The target is an HNH endonuclease family protein from Liquorilactobacillus hordei.

Target sequence: RKLIFFVRTAFGLILQSTTLSFSKKPNKDNLLSQYAIKKIGSFFNQQGYYPADASIEHIIPESNTPDITHSMGNLIMLEKKINDECKDLPYANKVALYENSNYAQVDKFLSQYPNFKKTDISKRTNFLAELYYNSILLPMFS

Starting nanobody, numbered sequentially along the chain: QVQLVESGGGLVQAGGSLRLSCAASGSIANAKGTGWYRQAPGKQRELVAAIYLGGVLEYADSVKGRFTLSRDNAKNTVYLQMNSLKPEDTAVYYCNVQKNGNYWGQGTQVTVSS

Structure prediction before any mutation:
């Protein structure tokens, strides 16, 4: 029980601190960020494994310097083919491409964020951290 | 194979309240997510409220503080208490359960008059 509470606090704080980041350039946090985002995507897509065609999408195009656009709240698991078509398009143009996704998380995301903005990233980061810890990690240790 | 039946919709004055119910034909205790979406004419379906495994809650910004999602696992029923209703809340409301599949009800109409 004390070990479970320690793991819950430490990992949840890491995700909420926005220290996890993901970039198309090499980044020391990319593996951990990719793992967390793929586990969250698989939770919604109701799969116990990672789809072979998955990739990590920056919803708001990533900045050249470290900032909020690299944070977990700006990331989503998306089919690689669709991600390649998104490039650095504005969000309004990405919506039409995201509608082609077969991932249930992408459909849910569009239902919640018809006009996702940079100012939404912090709120989504906090939600993803709560979800990952309480809905994914804790059930694994029970 | 979960069947969902919504009830509790109707016509209500602005500022009023409604309680939506969604009865599930099977257990929802281990559902990954349960909640409500809505769709107004000519608009995309939007999330209203969801509760996920482990008790994680999510509300749309437009309803936060006014709507309350709850779940009765013993009755396999999900509720949406809607207070301080506005004309903008007018829509068809759909129950959703994410378990071994993604299940939807047929919807219930909520109409809020000014």
């Amino acid at each position: 029980r004390k070990l479970i509470f320690f793991v819950r606090t430490a990992f949840g704080l890491i995700l909420q601190s926005t220290t996890l980041s993901f970039s198309k350039k090499p980044n020391k946090d990319n593996l951990l960020s990719q793992y967390a985002i793929k586990k969250i995507g698989s939770f919604f897509n109701q799969q116990g494994y990672y789809p072979a065609d998955a990739s990590i999408e920056h919803i708001i195009p990533e900045s050249n310097t470290p900032d909020i656009t690299h944070s977990m709240g700006n990331l989503i698991m998306l089919e690689k083919k669709i991600n390649d078509e998104c490039k650095d398009l504005p969000y309004a143009n990405k919506v039409a491409l995201y509608e082609n996704s077969n991932y249930a998380q992408v459909d849910k995301f569009l239902s919640q964020y018809p006009n996702f903005k940079k100012t939404d990233i912090s709120k989504r980061t906090n939600f993803l951290a709560e979800l990952y810890y309480n809905s994914i990690l804790l059930p694994m240790f029970s | 194979q979960v069947q969902l039946v919504e009830s509790g919709g109707g016509l209500v004055q602005a500022g009023g309240s409604l309680r939506l119910s969604c009865a599930a034909s099977g257990s929802i205790a281990n559902a990954k997510g349960t909640g409500w979406y809505r769709q107004a004419p000519g608009k995309q379906r939007e999330l209203v409220a969801a509760i996920y495994l482990g008790g994680v809650l999510e509300y749309a910004d437009s309803v936060k503080g006014r709507f309350t999602l709850s779940r009765d696992n013993a009755k396999n029923t999900v509720y949406l208490q809607m207070n301080s209703l506005k004309p903008e809340d007018t829509a068809v409301y759909y129950c959703n359960v994410q378990k071994n599949g993604n299940y939807w009800g047929q919807g219930t109409q909520v109409t809020v008059s000014s």

All structures and binding effects described here are computed predictions, not measurements.

What does Lys32Val, in the binder's CDR1, do to binding? It is expected to help. The lysine rests against target Phe43 and hydrogen-bonds to its backbone. Valine gives up that bond but touches target Phe43, Phe44 and Gln46, suggesting that a compact nonpolar group suits this aromatic patch. Elsewhere, binder Asn100 gains a backbone hydrogen bond to target Gln46, while binder Arg45 loses its salt bridge to target Asp107. This variant becomes the current lead.

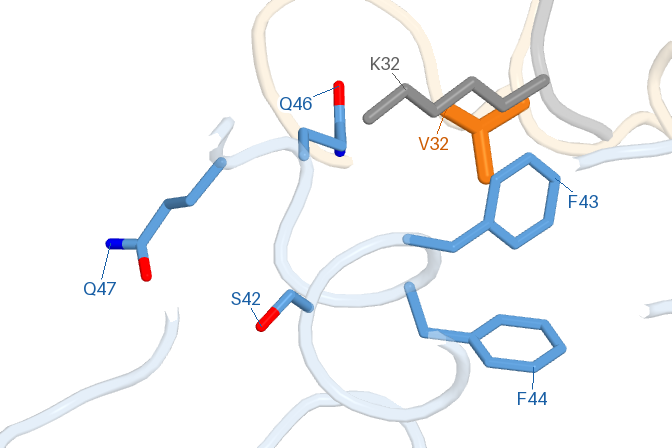
Lys32Val near target Phe43, Phe44 and Gln46, with the old side chain gray, the new one orange and target residues blue. Dashes in these pictures mark polar contacts in a single prediction; the text counts only contacts that most of the models share.

How do Asn30Asp in CDR1 and Val56Thr in CDR2 affect the current lead? Little change is expected, so neither is kept. Position 30 makes no lasting contact either way. Threonine, shaped much like valine, still lies against target Phe127, Glu130 and Leu131, and hydrogen-bonds to Asn134.

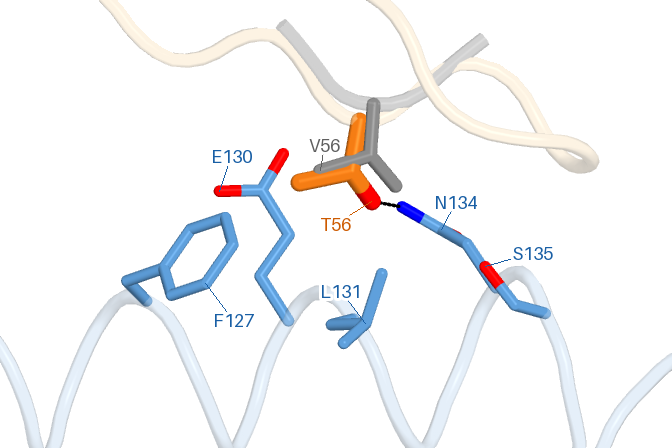
Val56Thr beside target Phe127, Glu130, Leu131 and Asn134.

What happens with Tyr52Val and Gly54Thr in CDR2? The pair is expected to hurt badly. Binder Tyr52 sits among target Phe44, Lys108, Phe127 and Leu131 and hydrogen-bonds to the lysine, while binder Gly54 only grazes target Asn134. The variant cannot be placed reliably on the target. Valine may be too small to replace the ring, though either mutation could be responsible.

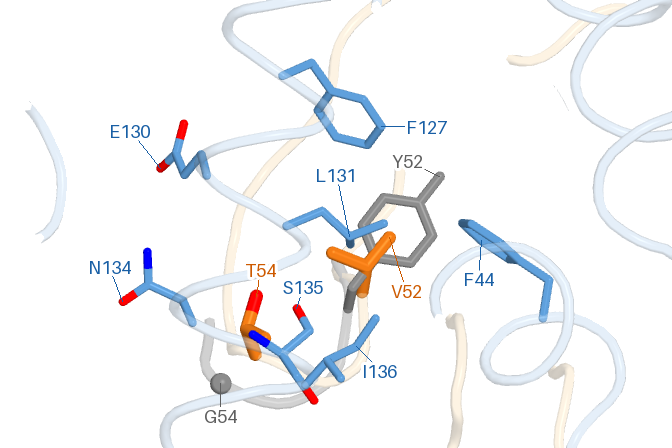
Tyr52Val and Gly54Thr overlaid on the lead's pose, near target Phe44, Leu131 and Asn134.

What about Val32Ile with Tyr52Phe? Conservative as they look, these mutations are expected to hurt severely, and no dependable bound structure emerges. Phenylalanine lacks the hydroxyl that bonds to target Lys108, and isoleucine might crowd target Phe43 and Phe44; their effects cannot be separated.

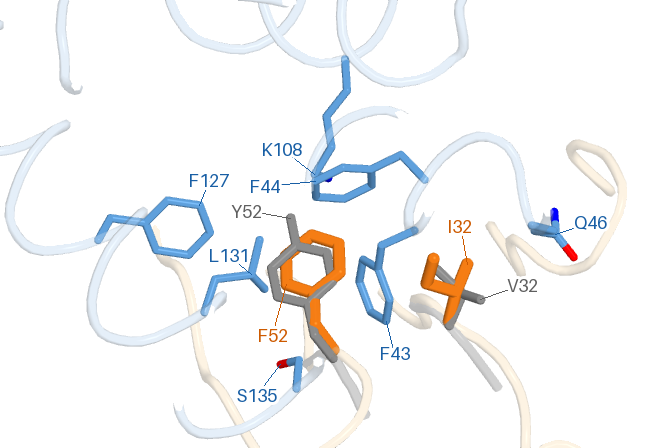
Val32Ile and Tyr52Phe on the lead's pose, with target Phe43, Phe44 and Lys108.

How does Tyr59Trp in CDR2 fare alongside Gly101Asp in CDR3? The combination is expected to hurt. Binder Trp59 gains a backbone hydrogen bond to target Gln112, but position 101 loses its own to target Gln46, and binder Val32 slips off target Phe44. These losses may outweigh the gains, which include the return of binder Arg45's salt bridge.

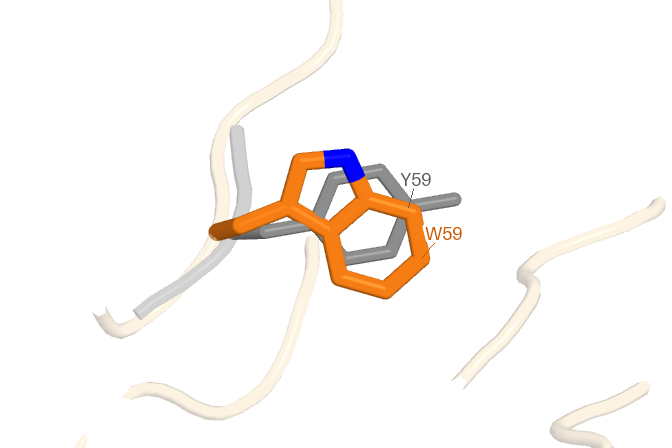
Tyr59Trp, with no target residue near enough to draw.

What does Val56Thr do alone? It is expected to leave binding about the same, and the current lead stands. The hydrogen bond to target Asn134 appears again, perhaps only repaying the cost of taking a hydroxyl out of water.

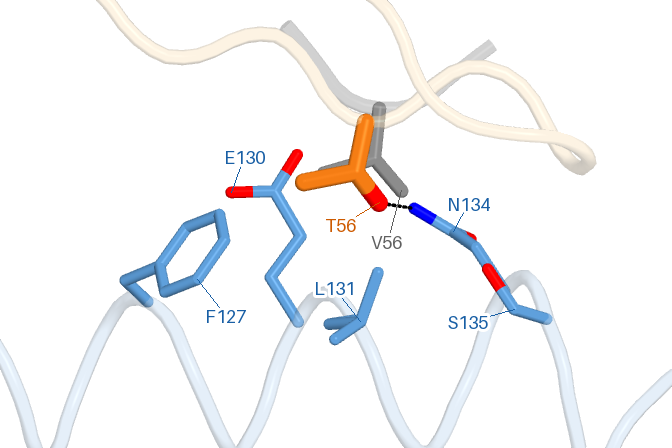
Val56Thr among target Phe127, Glu130, Leu131 and Asn134.

What follows from Tyr52Trp and Leu57Pro in CDR2? Together they are expected to hurt greatly. Binder Leu57 only brushes target Phe127, but proline could distort the backbone, and tryptophan may overfill the tyrosine's site. With the variant's placement unresolved, both ideas remain conjecture.

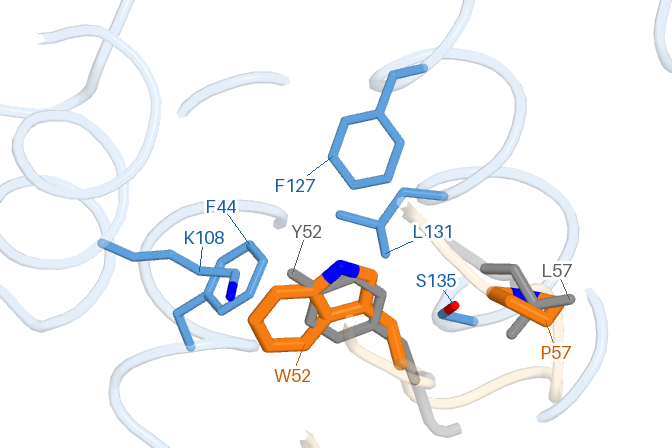
Tyr52Trp and Leu57Pro superimposed on the lead's pose, by target Phe44, Lys108 and Phe127.

What if CDR2 instead carries Leu53Ala and Leu57Ser? Shortening both leucines is expected to hurt. Binder Ala53 still touches target Phe43 and keeps a backbone hydrogen bond to target Ser135, but no longer reaches target Pro139. Position 57 stays marginal. Lost nonpolar surface is a plausible cause, although neither mutation is tested alone.

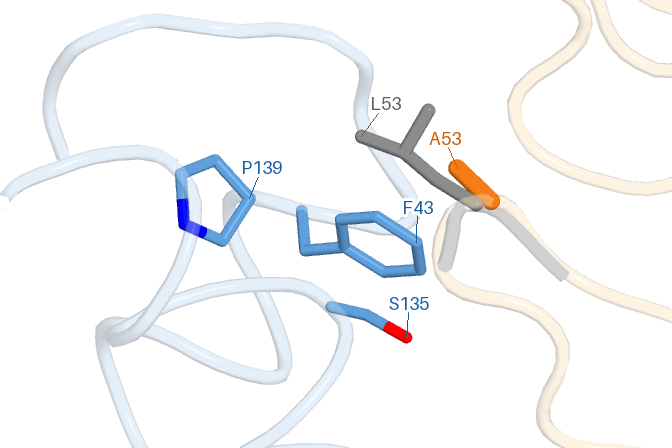
Leu53Ala with target Phe43, Ser135 and Pro139.

How does the binder respond to Tyr52Arg plus Asn102Leu in CDR3? This variant is expected to hurt binding sharply and has no trustworthy docked arrangement. Binder Asn102 has no stable contact to lose, so suspicion falls on exchanging an aromatic ring for a positive charge beside target Lys108.

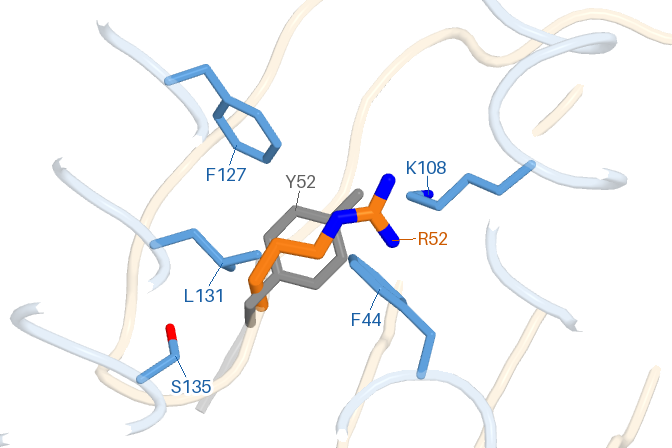
Tyr52Arg set on the lead's pose, amid target Phe44, Lys108, Phe127 and Leu131.

What is the effect of Asn100Gly in CDR3? It is expected to be roughly neutral and is not adopted. The hydrogen bond to target Gln46 survives because it uses the binder's backbone, suggesting the side chain is dispensable. Binder Val32 loses touch with target Phe44, here without evident cost.

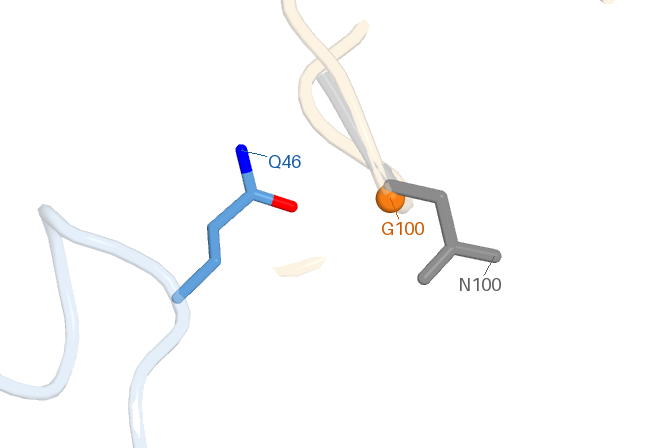
Asn100Gly next to target Gln46.

What happens when Gly33Ser in CDR1 joins Val56Thr? The pair is expected to help, and both enter the current lead. Serine hydrogen-bonds to target Lys108, where glycine had no persistent contact, and binder Tyr52 shifts its hydrogen bond from that lysine to target Gln112. Threonine again bonds to target Asn134. Since Val56Thr alone changes little, Gly33Ser probably supplies the benefit, by itself or in concert with it.

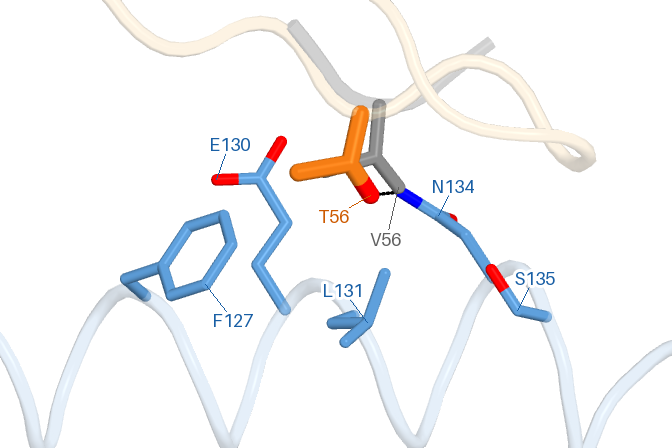
Val56Thr facing target Phe127, Glu130, Leu131 and Asn134.

Where does Ser33Lys take the design? It is expected to hurt heavily, leaving no credible model of the complex. A small hydrogen-bonding partner for target Lys108 becomes a long, positively charged neighbor, so repulsion and crowding are likely explanations.

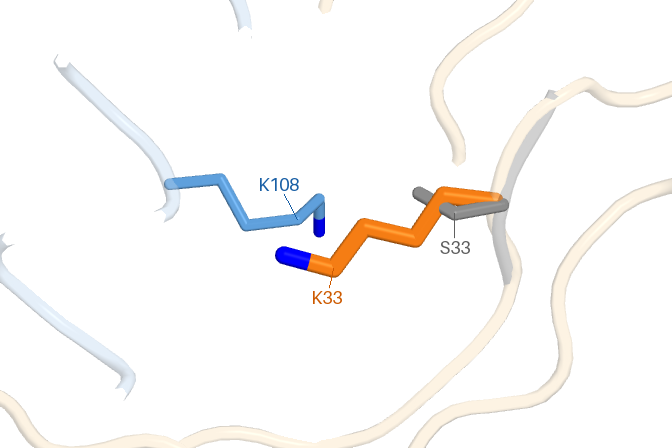
Ser33Lys laid over the lead's pose, beside target Lys108.

How do Tyr52Thr and Leu53Arg compare with the current lead? They are expected to hurt a great deal, and the binding geometry becomes uncertain. The variant removes both the ring against target Phe44, Phe127 and Leu131 and the leucine against target Phe43. Polar replacements presumably suit this greasy surface poorly.

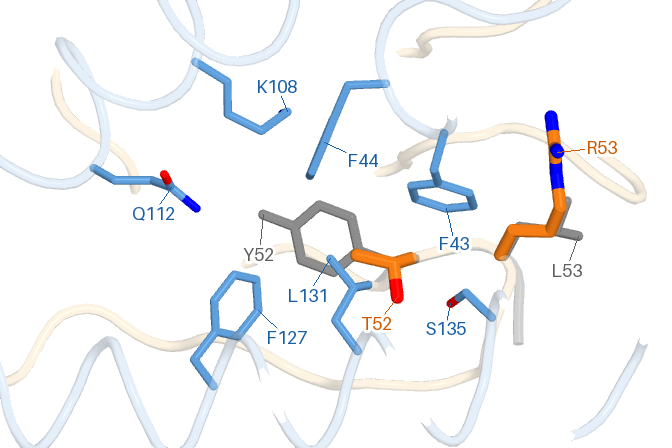
Tyr52Thr and Leu53Arg on the lead's pose, near target Phe43, Phe44, Phe127 and Leu131.

What do Gln98Leu and Asn102Gln do in CDR3? They are expected to help, and the current lead takes on both. Binder position 98 trades a hydrogen bond to the backbone of target Phe44 for packing against that residue and target Lys108. Binder Asn102 hardly reaches target Asp107, whereas the longer glutamine hydrogen-bonds to it and to target Ser111. Either gain could offset the hydrogen bonds lost by binder Ser33 and Leu47. Binder Tyr52 also switches back to bonding with target Lys108.

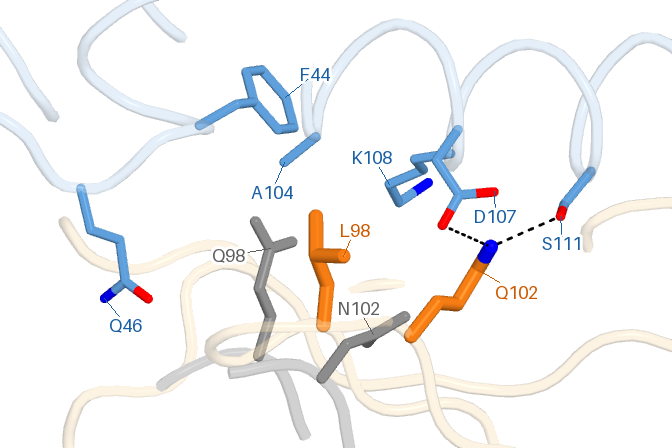
Gln98Leu and Asn102Gln with target Phe44, Asp107, Lys108 and Ser111.

What comes of Val32Gly? This mutation is expected to hurt severely. Valine nestles against target Phe43, Phe44 and Gln46, whereas glycine merely skims Phe43 and Gln46. Binder Leu53 also parts from target Phe43, and binder Asn30 loses a backbone hydrogen bond to target Gln46, suggesting that valine anchors its surroundings too.

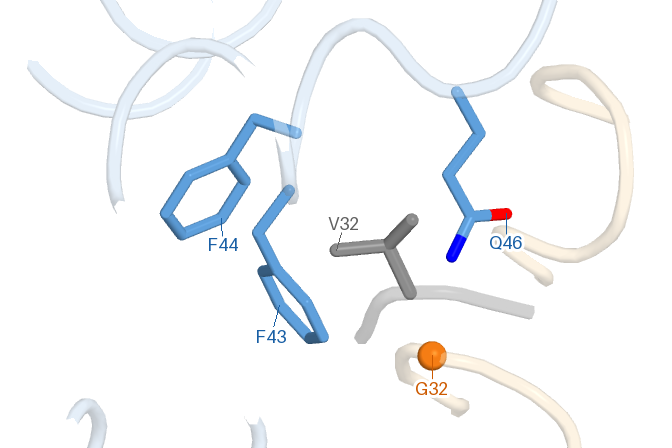
Val32Gly opposite target Phe43, Phe44 and Gln46.

How does Lys99Asn in CDR3 fare? It is expected to hurt greatly, with no reliable bound arrangement. Binder Lys99 makes only glancing contact with target Gln46, so the contacts do not explain this result.

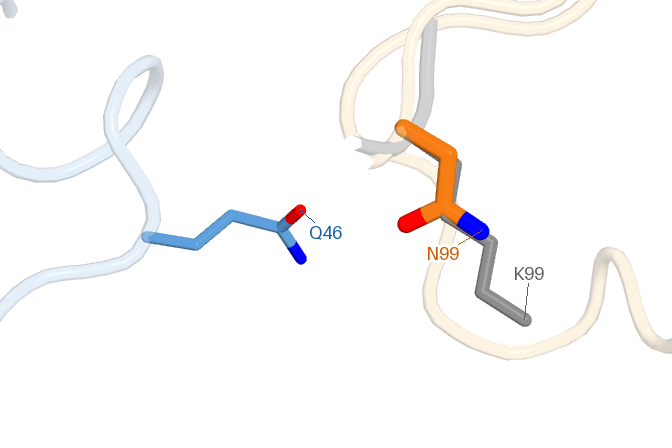
Lys99Asn overlaid on the lead's pose, near target Gln46.

The best design carries Lys32Val, Gly33Ser, Val56Thr, Gln98Leu and Asn102Gln. It is predicted to bind far better than the starting nanobody, with a confidently modelled interface.

Final sequence: QVQLVESGGGLVQAGGSLRLSCAASGSIANAVSTGWYRQAPGKQRELVAAIYLGGTLEYADSVKGRFTLSRDNAKNTVYLQMNSLKPEDTAVYYCNVLKNGQYWGQGTQVTVSS

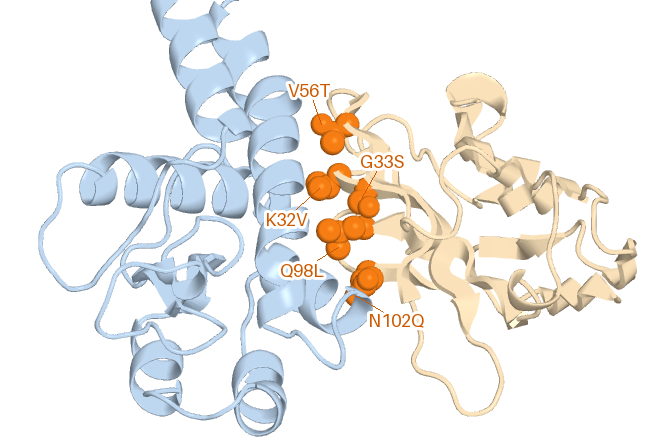
The final complex, with the target pale blue, the binder pale orange and mutated side chains as orange spheres.

The predictions favor a binder that covers the target's nonpolar Phe43, Phe44, Phe127 and Leu131. On the binder, that means compact valine at 32, tyrosine at 52, and probably leucines at 53 and 98, while 56 accepts valine or threonine. They also favor uncharged polar partners nearby: a small serine at binder position 33 beside target Lys108, and possibly glutamine at 102 reaching target Asp107 and Ser111.

They argue against removing the binder's side chain at 32, placing a positive charge next to target Lys108, or exchanging binder Lys99 for asparagine. Binder Tyr52 is safest left alone: every variant replacing it is expected to hurt badly, although each also carries another mutation.